# Side-chain replacements in a nanobody designed against a zinc finger protein

The target was the zinc finger CHC2-type domain-containing protein of Alphaproteobacteria bacterium BRH_c36.

Target sequence: MVRAMKRTTTMTVLDNIKASVPIDIALAHYGITLKVSGNRLTGVCPIHHGSNKRAFVVSADRRAWYCFGDCRRGGSVLDLVMTLENCSLSEAGDRLADRYGVKP

Starting nanobody, numbered sequentially along the chain: EVKLVESGGGLVQPGGSLRLSCAASGSIDDLLGIGWYRQTPGKQRDLVADIVFGTLIKYGDSVKGRFTISRDNTKNTVYLQMNSLKPEDTAVYYCYGNDEDSRRYWGQGTQVTVSS

Here is the predicted structure of the unmutated complex.
């Protein structure tokens, strides 16, 4: 029996990673510290390395990032790791789960 | 999936105004960013206006002070009020969204033509 539920199980694991690993904690792995700006965090974009010290923003719940600079996009901690480590979604999930003890 | 549908484009004289609407099929609260890009023939799409995390607004330099982006969550709609239109604003305007999985959504576009 080919399980239609494998996608659901995979999404649950990735959802747990996104819920369990705040963006600022993930960035600390790379030695990156953001500044508090109201209820959000801001800093230089770690992806495009522009001169704008406010280009990169992390949401109040720390689960999403967005770059107003050259990236002009955002994502989850999974997308951040995929970009910074140049790896697939599956690899980012595995690395984050191992790095932070998130159960599958 | 989120579907984005633009409306409100048309022909207008220089100095005139138009209001574009972008209706979303899902909740716009599920999008990290939603806004507008525009494209003239033979050129890349340029940022016009973007709302991020529901409240952070960015405008393209050429439209700052003339265009205003806003949203109505009860209608799942984002608006672009375009004032003091110039011939160089002539373009196809695309509604654009970005969700938490970094997926990008584009509308089919609406033509705005500013000419005398």
């Amino acid at each position: 029996m080919v399980r239609a539920m494998k996608r659901t199980t995979t999404m649950t694991v990735l959802d747990n990673i996104k819920a369990s690993v705040p963006i600022d904690i993930a960035l600390a792995h790379y030695g990156i510290t953001l500044k508090v700006s109201g209820n959000r965090l801001t800093g230089v974009c770690p992806i495009h390395h522009g001169s704008n010290k406010r280009a990169f923003v992390v949401s109040a719940d720390r689960r999403a990032w967005y770059c107003f600079g050259d990236c002009r996009r955002g994502g989850s901690v999974l997308d951040l790791v995929m970009t910074l480590e140049n790896c697939s979604l599956s690899e980012a999930g595995d690395r984050l789960a191992d790095r932070y003890g998130v159960k599958p | 999936e989120v579907k984005l549908v633009e409306s409100g484009g048309g022909l207008v004289q220089p100095g005139g105004s138009l209001r574009l609407s972008c209706a979303a099929s899902g909740s716009i609260d599920d999008l990290l960013g939603i806004g507008w890009y525009r494209q003239t023939p033979g050129k890349q799409r340029d940022l016009v206006a973007d709302i991020v995390f529901g409240t952070l607004i960015k405008y393209g330099d050429s439209v700052k002070g003339r265009f205003t982006i806003s949203r109505d969550n009860t209608k799942n709609t984002v608006y672009l009020q375009m004032n003091s239109l110039k011939p160089e604003d002539t373009a196809v305007y695309y509604c654009y969204g970005n969700d938490e999985d970094s997926r990008r959504y584009w509308g089919q576009g609406t033509q705005v033509t500013v000419s005398s």

Nothing was measured: all structures and effects on binding were computed.

Round 1. Together, the binder replacements Thr55Tyr, Glu100Leu and Arg104Gln were predicted to destabilize binding. In CDR2, Tyr55 rested against target Arg40 without the hydrogen bond threonine had made. In CDR3, Leu100 added contact with target Ala64, Gly75 and Ser76, while Gln104 only grazed target Arg72 and Arg73. The lost hydrogen bond may have outweighed the new packing, and the starting sequence remained the working design.

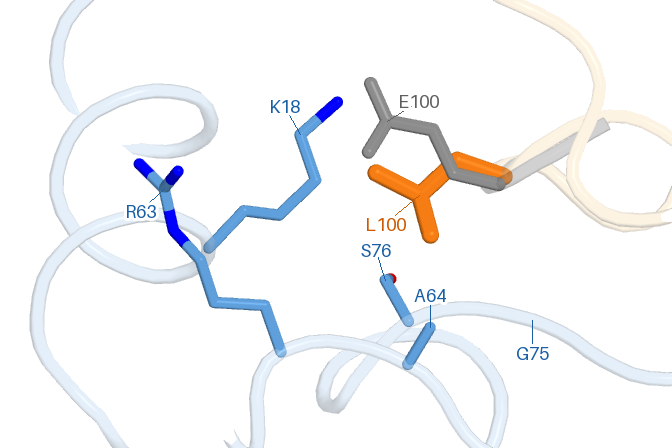
Glu100Leu near target Ala64, Gly75 and Ser76, with the old side chain gray, the new one orange and target residues blue. In every panel, a dashed line is a polar contact in that particular model; the text goes by what most predictions agree on, which may be fewer bonds.

Round 2. When Leu32Ile, Val52Ile and Thr55Arg were applied, predicted binding went down. The complex could not be modelled reliably, leaving the cause open. Binder Leu32 (CDR1) had lain against target Ala64, Gly74 and Gly75, and binder Val52 (CDR2) against target Tyr66 and Phe68. Arg55 may have been repelled by target Arg40.

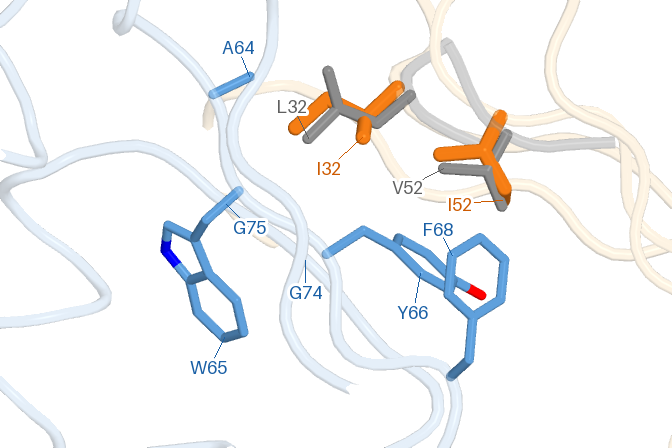
Leu32Ile and Val52Ile near target Ala64, Tyr66, Phe68, Gly74 and Gly75.

Round 3. For Thr55Asp, the prediction was better binding. The hydrogen bond to target Arg40 became a salt bridge, probably because the carboxylate offered both hydrogen-bond acceptors and an opposite charge. Asp55 entered the working design.

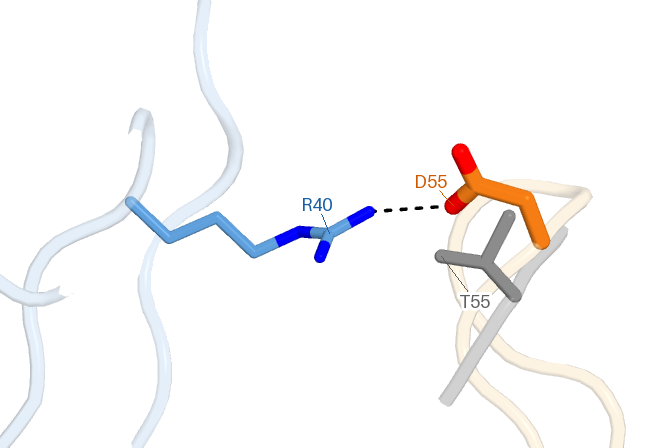
Thr55Asp beside target Arg40.

Round 4. After Leu32Ile and Asn98Ile, modelled binding stayed about level with the working design. Ile32 added contact with target Tyr66. In CDR3, Ile98 could not reproduce asparagine's hydrogen bond to the backbone of target Gly74, and it lost contact with target Tyr66 and Arg73. Gains and losses may have cancelled, and neither replacement was kept.

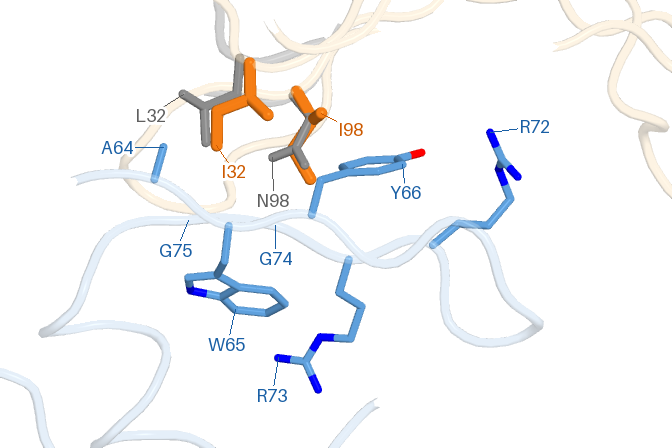
Leu32Ile and Asn98Ile near target Tyr66, Arg73 and Gly74.

Round 5. Leu56Asp, Asp99Tyr and Arg104Thr were predicted to be strongly destabilizing for binding. No dependable binding arrangement emerged. Binder Leu56 (CDR2) had touched target Phe68, a ring poorly suited to a carboxylate neighbor, and binder Arg104 had been hydrogen-bonding to the backbone of target Cys71 and Arg72. Binder Asp99 had made little contact. No single cause could be assigned.

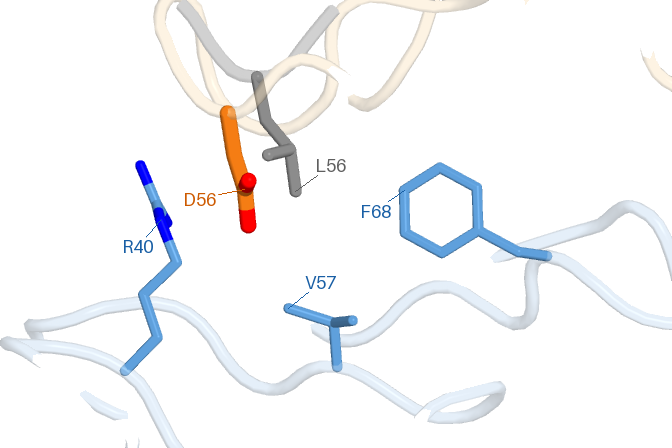
Leu56Asp near target Arg40, Val57 and Phe68.

Round 6. With Glu100Tyr applied, predicted binding stayed flat. Tyr100 added packing on target Ala64 and preserved the backbone-to-backbone hydrogen bond with target Ser76, which needs no particular side chain. The extra contact brought no evident benefit here, and Glu100 was retained.

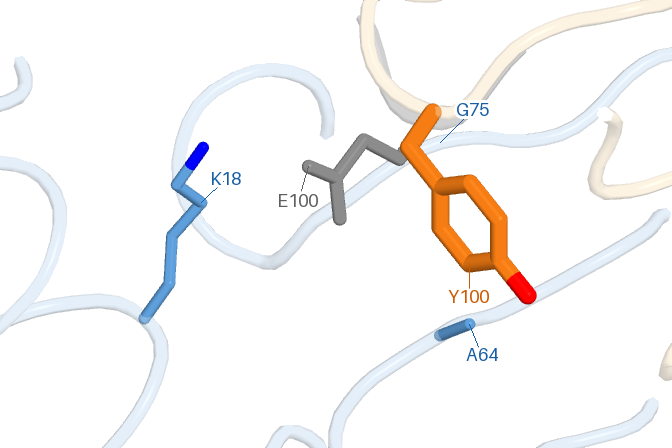
Glu100Tyr near target Lys18, Ala64 and Gly75.

Round 7. For Asp50His, Leu56Phe and Lys58Ala, all in CDR2, the model indicated far worse binding. It could not place the binder with confidence. Binder Asp50, initially hydrogen-bonded to target Tyr66, by now formed a salt bridge with target Arg72 that histidine could not supply. Altered packing of binder positions 56 and 58 against target Phe68 may also have contributed.

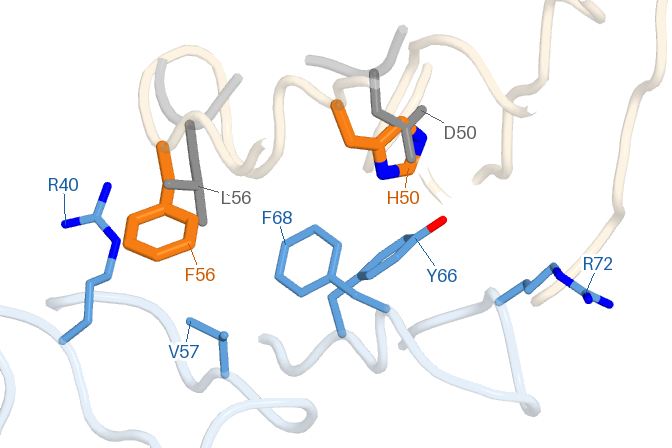
Leu56Phe and Asp50His near target Arg40, Tyr66, Phe68 and Arg72.

Round 8. After Gly33Ala in CDR1, modelled binding moved upward. Glycine had scarcely reached target Tyr66, whereas alanine packed against it. The methyl group probably filled a small gap beside the ring, outweighing a lost contact between binder Asn98 and target Arg73. Ala33 was carried forward.

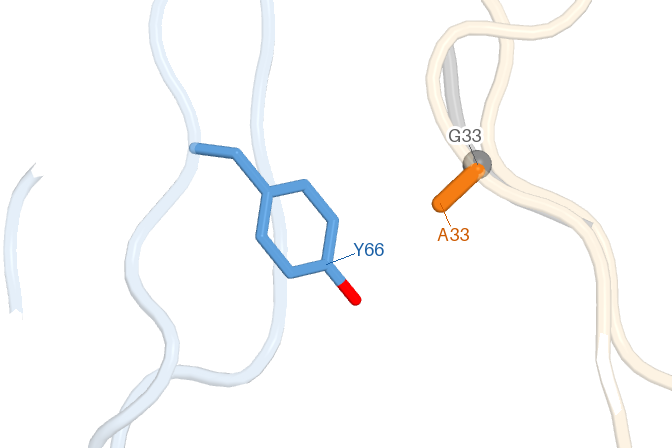
Gly33Ala beside target Tyr66.

Round 9. Asp55Gln and Lys58Gln were predicted to destabilize binding. Gln55 made only a hydrogen bond to target Arg40, and the salt bridge between binder Asp50 and target Arg72 also disappeared. Gln58 still touched target Phe68, so the loss of charge pairing was the likelier cause.

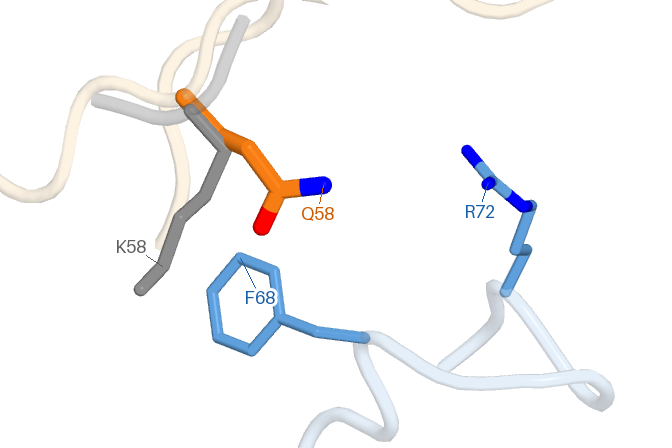
Lys58Gln near target Phe68 and Arg72.

Round 10. When Asn98Gln and Glu100Tyr were applied, predicted binding went up. The longer Gln98 kept the hydrogen bond to the backbone of target Gly74 and touched target Arg73 in place of Tyr66. Tyr100 packed on target Ala64, while binder Leu32 traded target Ala64 and Gly75 for Tyr66. Glu100Tyr alone had been neutral in an earlier background, so the two may have acted jointly. Both were kept.

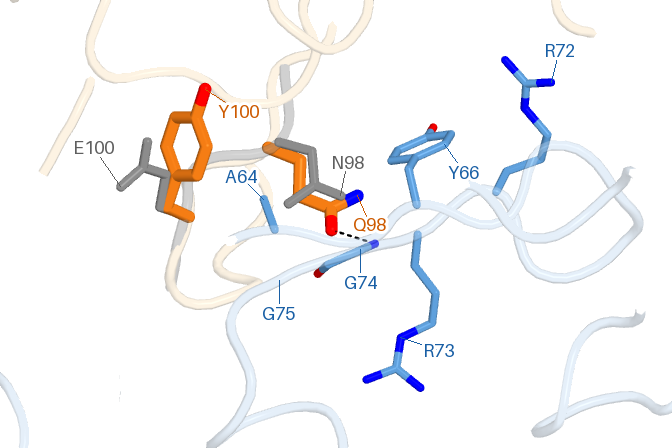
Asn98Gln and Glu100Tyr near target Ala64, Tyr66, Arg73 and Gly74.

Round 11. For Ser102Gln in CDR3, the prediction was far worse binding. Gln102 still touched target Asp79 but lacked serine's hydrogen bond to the backbone of target Gly74. The backbone bond between binder Tyr100 and target Ser76 was also lost, suggesting that the longer side chain displaced the loop.

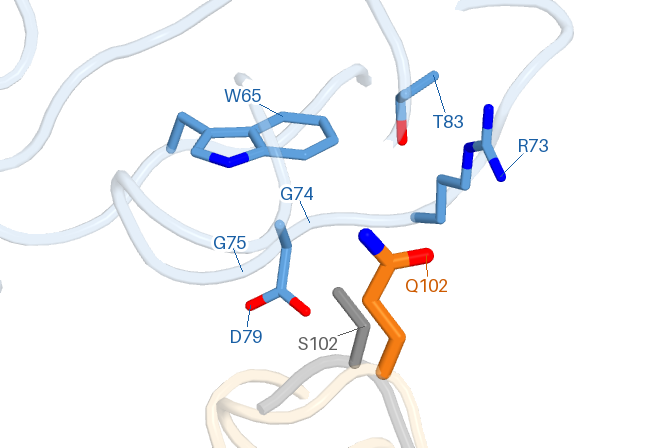
Ser102Gln near target Arg73, Gly74 and Asp79.

Round 12. After Tyr100Ala, modelled binding moved downward. The backbone hydrogen bond to target Ser76 survived, but contact with target Ala64 did not. The ring therefore appeared to contribute in this background, despite the neutral result of round 6.

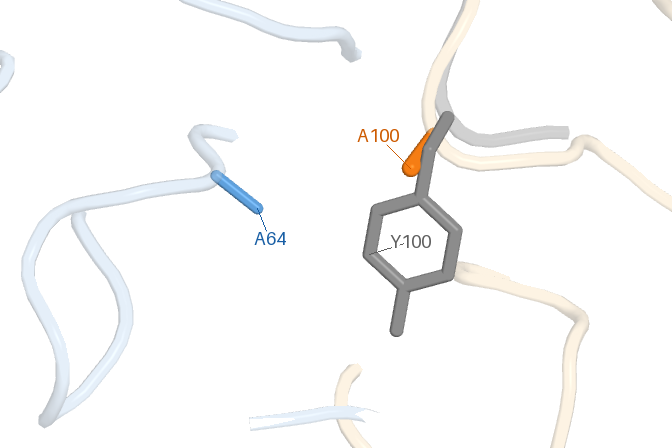
Tyr100Ala beside target Ala64.

Round 13. Leu56Gln was predicted to be neutral for binding. Glutamine exchanged packing on target Arg40 for a hydrogen bond and still touched target Phe68, while binder Phe53 gained contact with both. The polar contact seemed roughly equivalent to the nonpolar one, and Leu56 stayed.

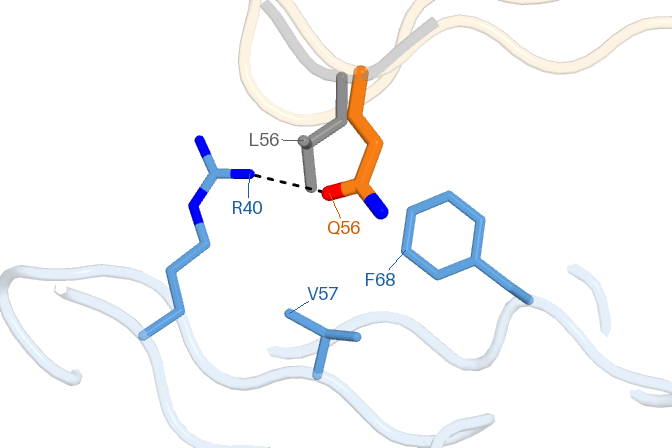
Leu56Gln near target Arg40 and Phe68.

Round 14. With Gln98Trp and Asp101His applied, predicted binding fell sharply. Trp98 preserved glutamine's contacts, but His101 gave up the salt bridge with target Lys18, and binder Tyr100 lost its backbone bond to target Ser76. These losses apparently outweighed any relief of repulsion between binder Asp101 and target Asp79, although the bulk of tryptophan may have shared responsibility.

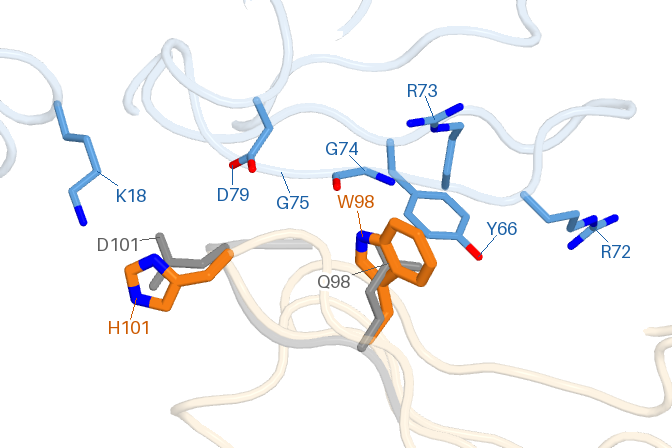
Gln98Trp and Asp101His near target Lys18, Arg73, Gly74 and Asp79.

Round 15. For Leu56Ile, Tyr100Ser and Arg104Lys, the model indicated worse binding. Ile56 touched the same residues as leucine, but Ser100 no longer reached target Ala64, and Lys104 lacked arginine's hydrogen bonds to the target backbone. The shortened side chain at binder position 100 was a plausible cause, given round 12.

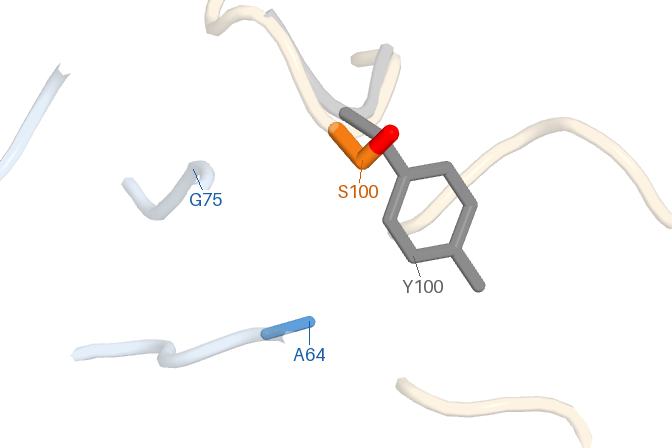
Tyr100Ser near target Ala64 and Gly75.

Round 16. After Asp30Asn in CDR1, modelled binding moved neither up nor down appreciably. Neither residue made lasting contact with the target, which probably explained why removing the charge mattered little. The replacement was not kept.

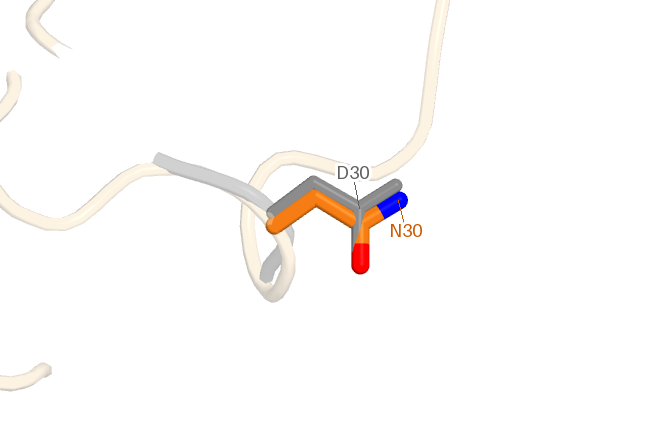
Asp30Asn, with no target residue close enough to be drawn.

Round 17. Leu32Trp, Ala33Leu and Asp50Gln were predicted to be strongly destabilizing for binding. The binder's position became uncertain. Two larger side chains may have crowded target Tyr66, and neutral Gln50 could not form a salt bridge with target Arg72, but these effects were not separated.

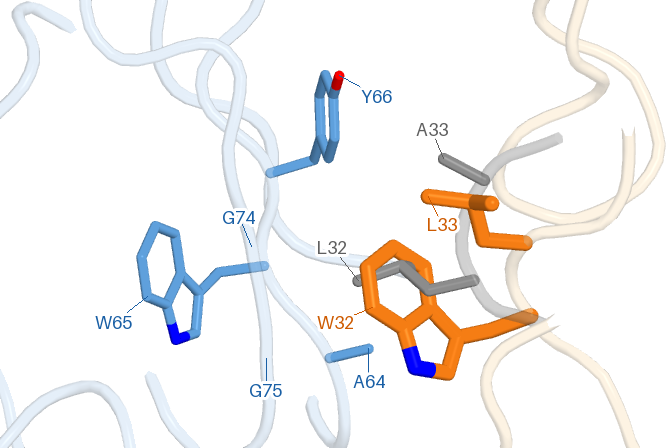
Leu32Trp and Ala33Leu near target Tyr66 and Gly74.

Round 18. When Asp50Trp, Asp55Tyr and Ser102Asp were applied, predicted binding dropped steeply. No reliable complex was obtained. The replacements removed the acidic partners of target Arg72 and Arg40 and put a negative charge where serine had touched target Asp79. Any of these could have been responsible.

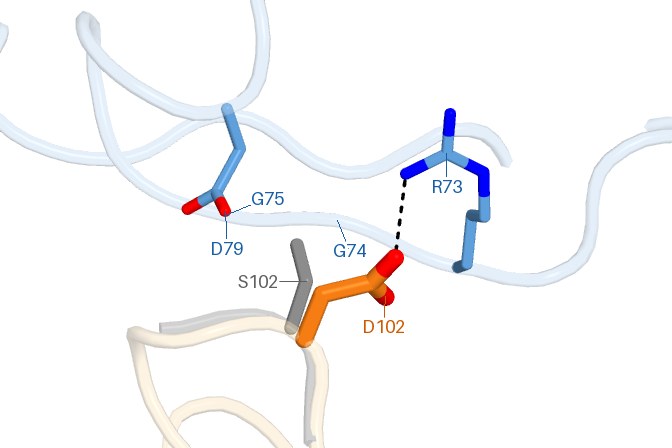
Ser102Asp near target Arg73, Gly74 and Asp79.

Round 19. For Leu56Gln, Lys58Ser and Arg104Glu, the prediction was better binding. Gln56 repeated the contacts of round 13, Ser58 only brushed target Phe68 and Arg72, and Glu104 had no persistent partner. Since Leu56Gln alone had been neutral, the gain probably involved one or both of the other replacements. The contacts did not explain it, but less positive charge near target Arg72 and Arg73 may have helped. All three were kept.

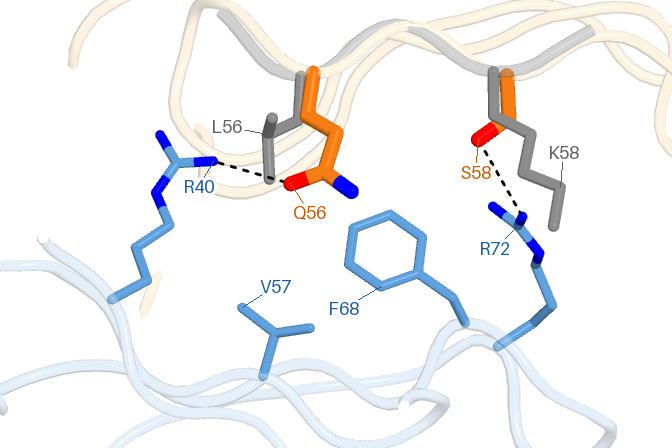
Leu56Gln and Lys58Ser near target Arg40, Phe68 and Arg72.

The resulting design was the best overall, with a confidently modelled interface and predicted binding far better than at the start. It carried Gly33Ala, Thr55Asp, Leu56Gln, Lys58Ser, Asn98Gln, Glu100Tyr and Arg104Glu.

Final sequence: EVKLVESGGGLVQPGGSLRLSCAASGSIDDLLAIGWYRQTPGKQRDLVADIVFGDQISYGDSVKGRFTISRDNTKNTVYLQMNSLKPEDTAVYYCYGQDYDSREYWGQGTQVTVSS

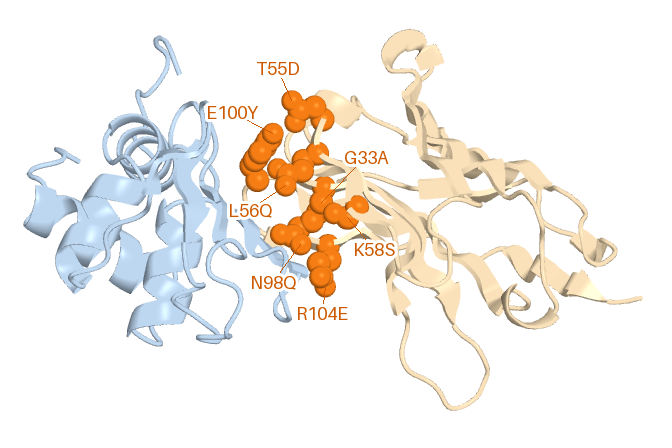
The whole final complex, with the target pale blue, the binder pale orange and side chains that differ from the start as orange spheres.

The predictions favored acidic partners for the target's basic residues: binder Asp55 for Arg40, Asp50 for Arg72 and Asp101 for Lys18. Only the first was tested in isolation. They also favored nonpolar packing around target Tyr66 and Phe68, supplied by binder Leu32, a small Ala33, Val52 and Phe53. The last was never varied but spanned a broad patch of the target. Binder position 56 accepted leucine or glutamine. In CDR3, the favored arrangement had Gln98 and a small Ser102 hydrogen-bonded to the backbone of target Gly74, with Tyr100 covering target Ala64 and bonding through its backbone to target Ser76.

The predictions argued against lengthening binder Ser102 to glutamine or shortening binder Tyr100. Less directly, because the replacements came in groups, they disfavored removing the three salt-bridging aspartates, adding bulk at binder positions 32 and 33, and keeping positive charge at both binder positions 58 and 104.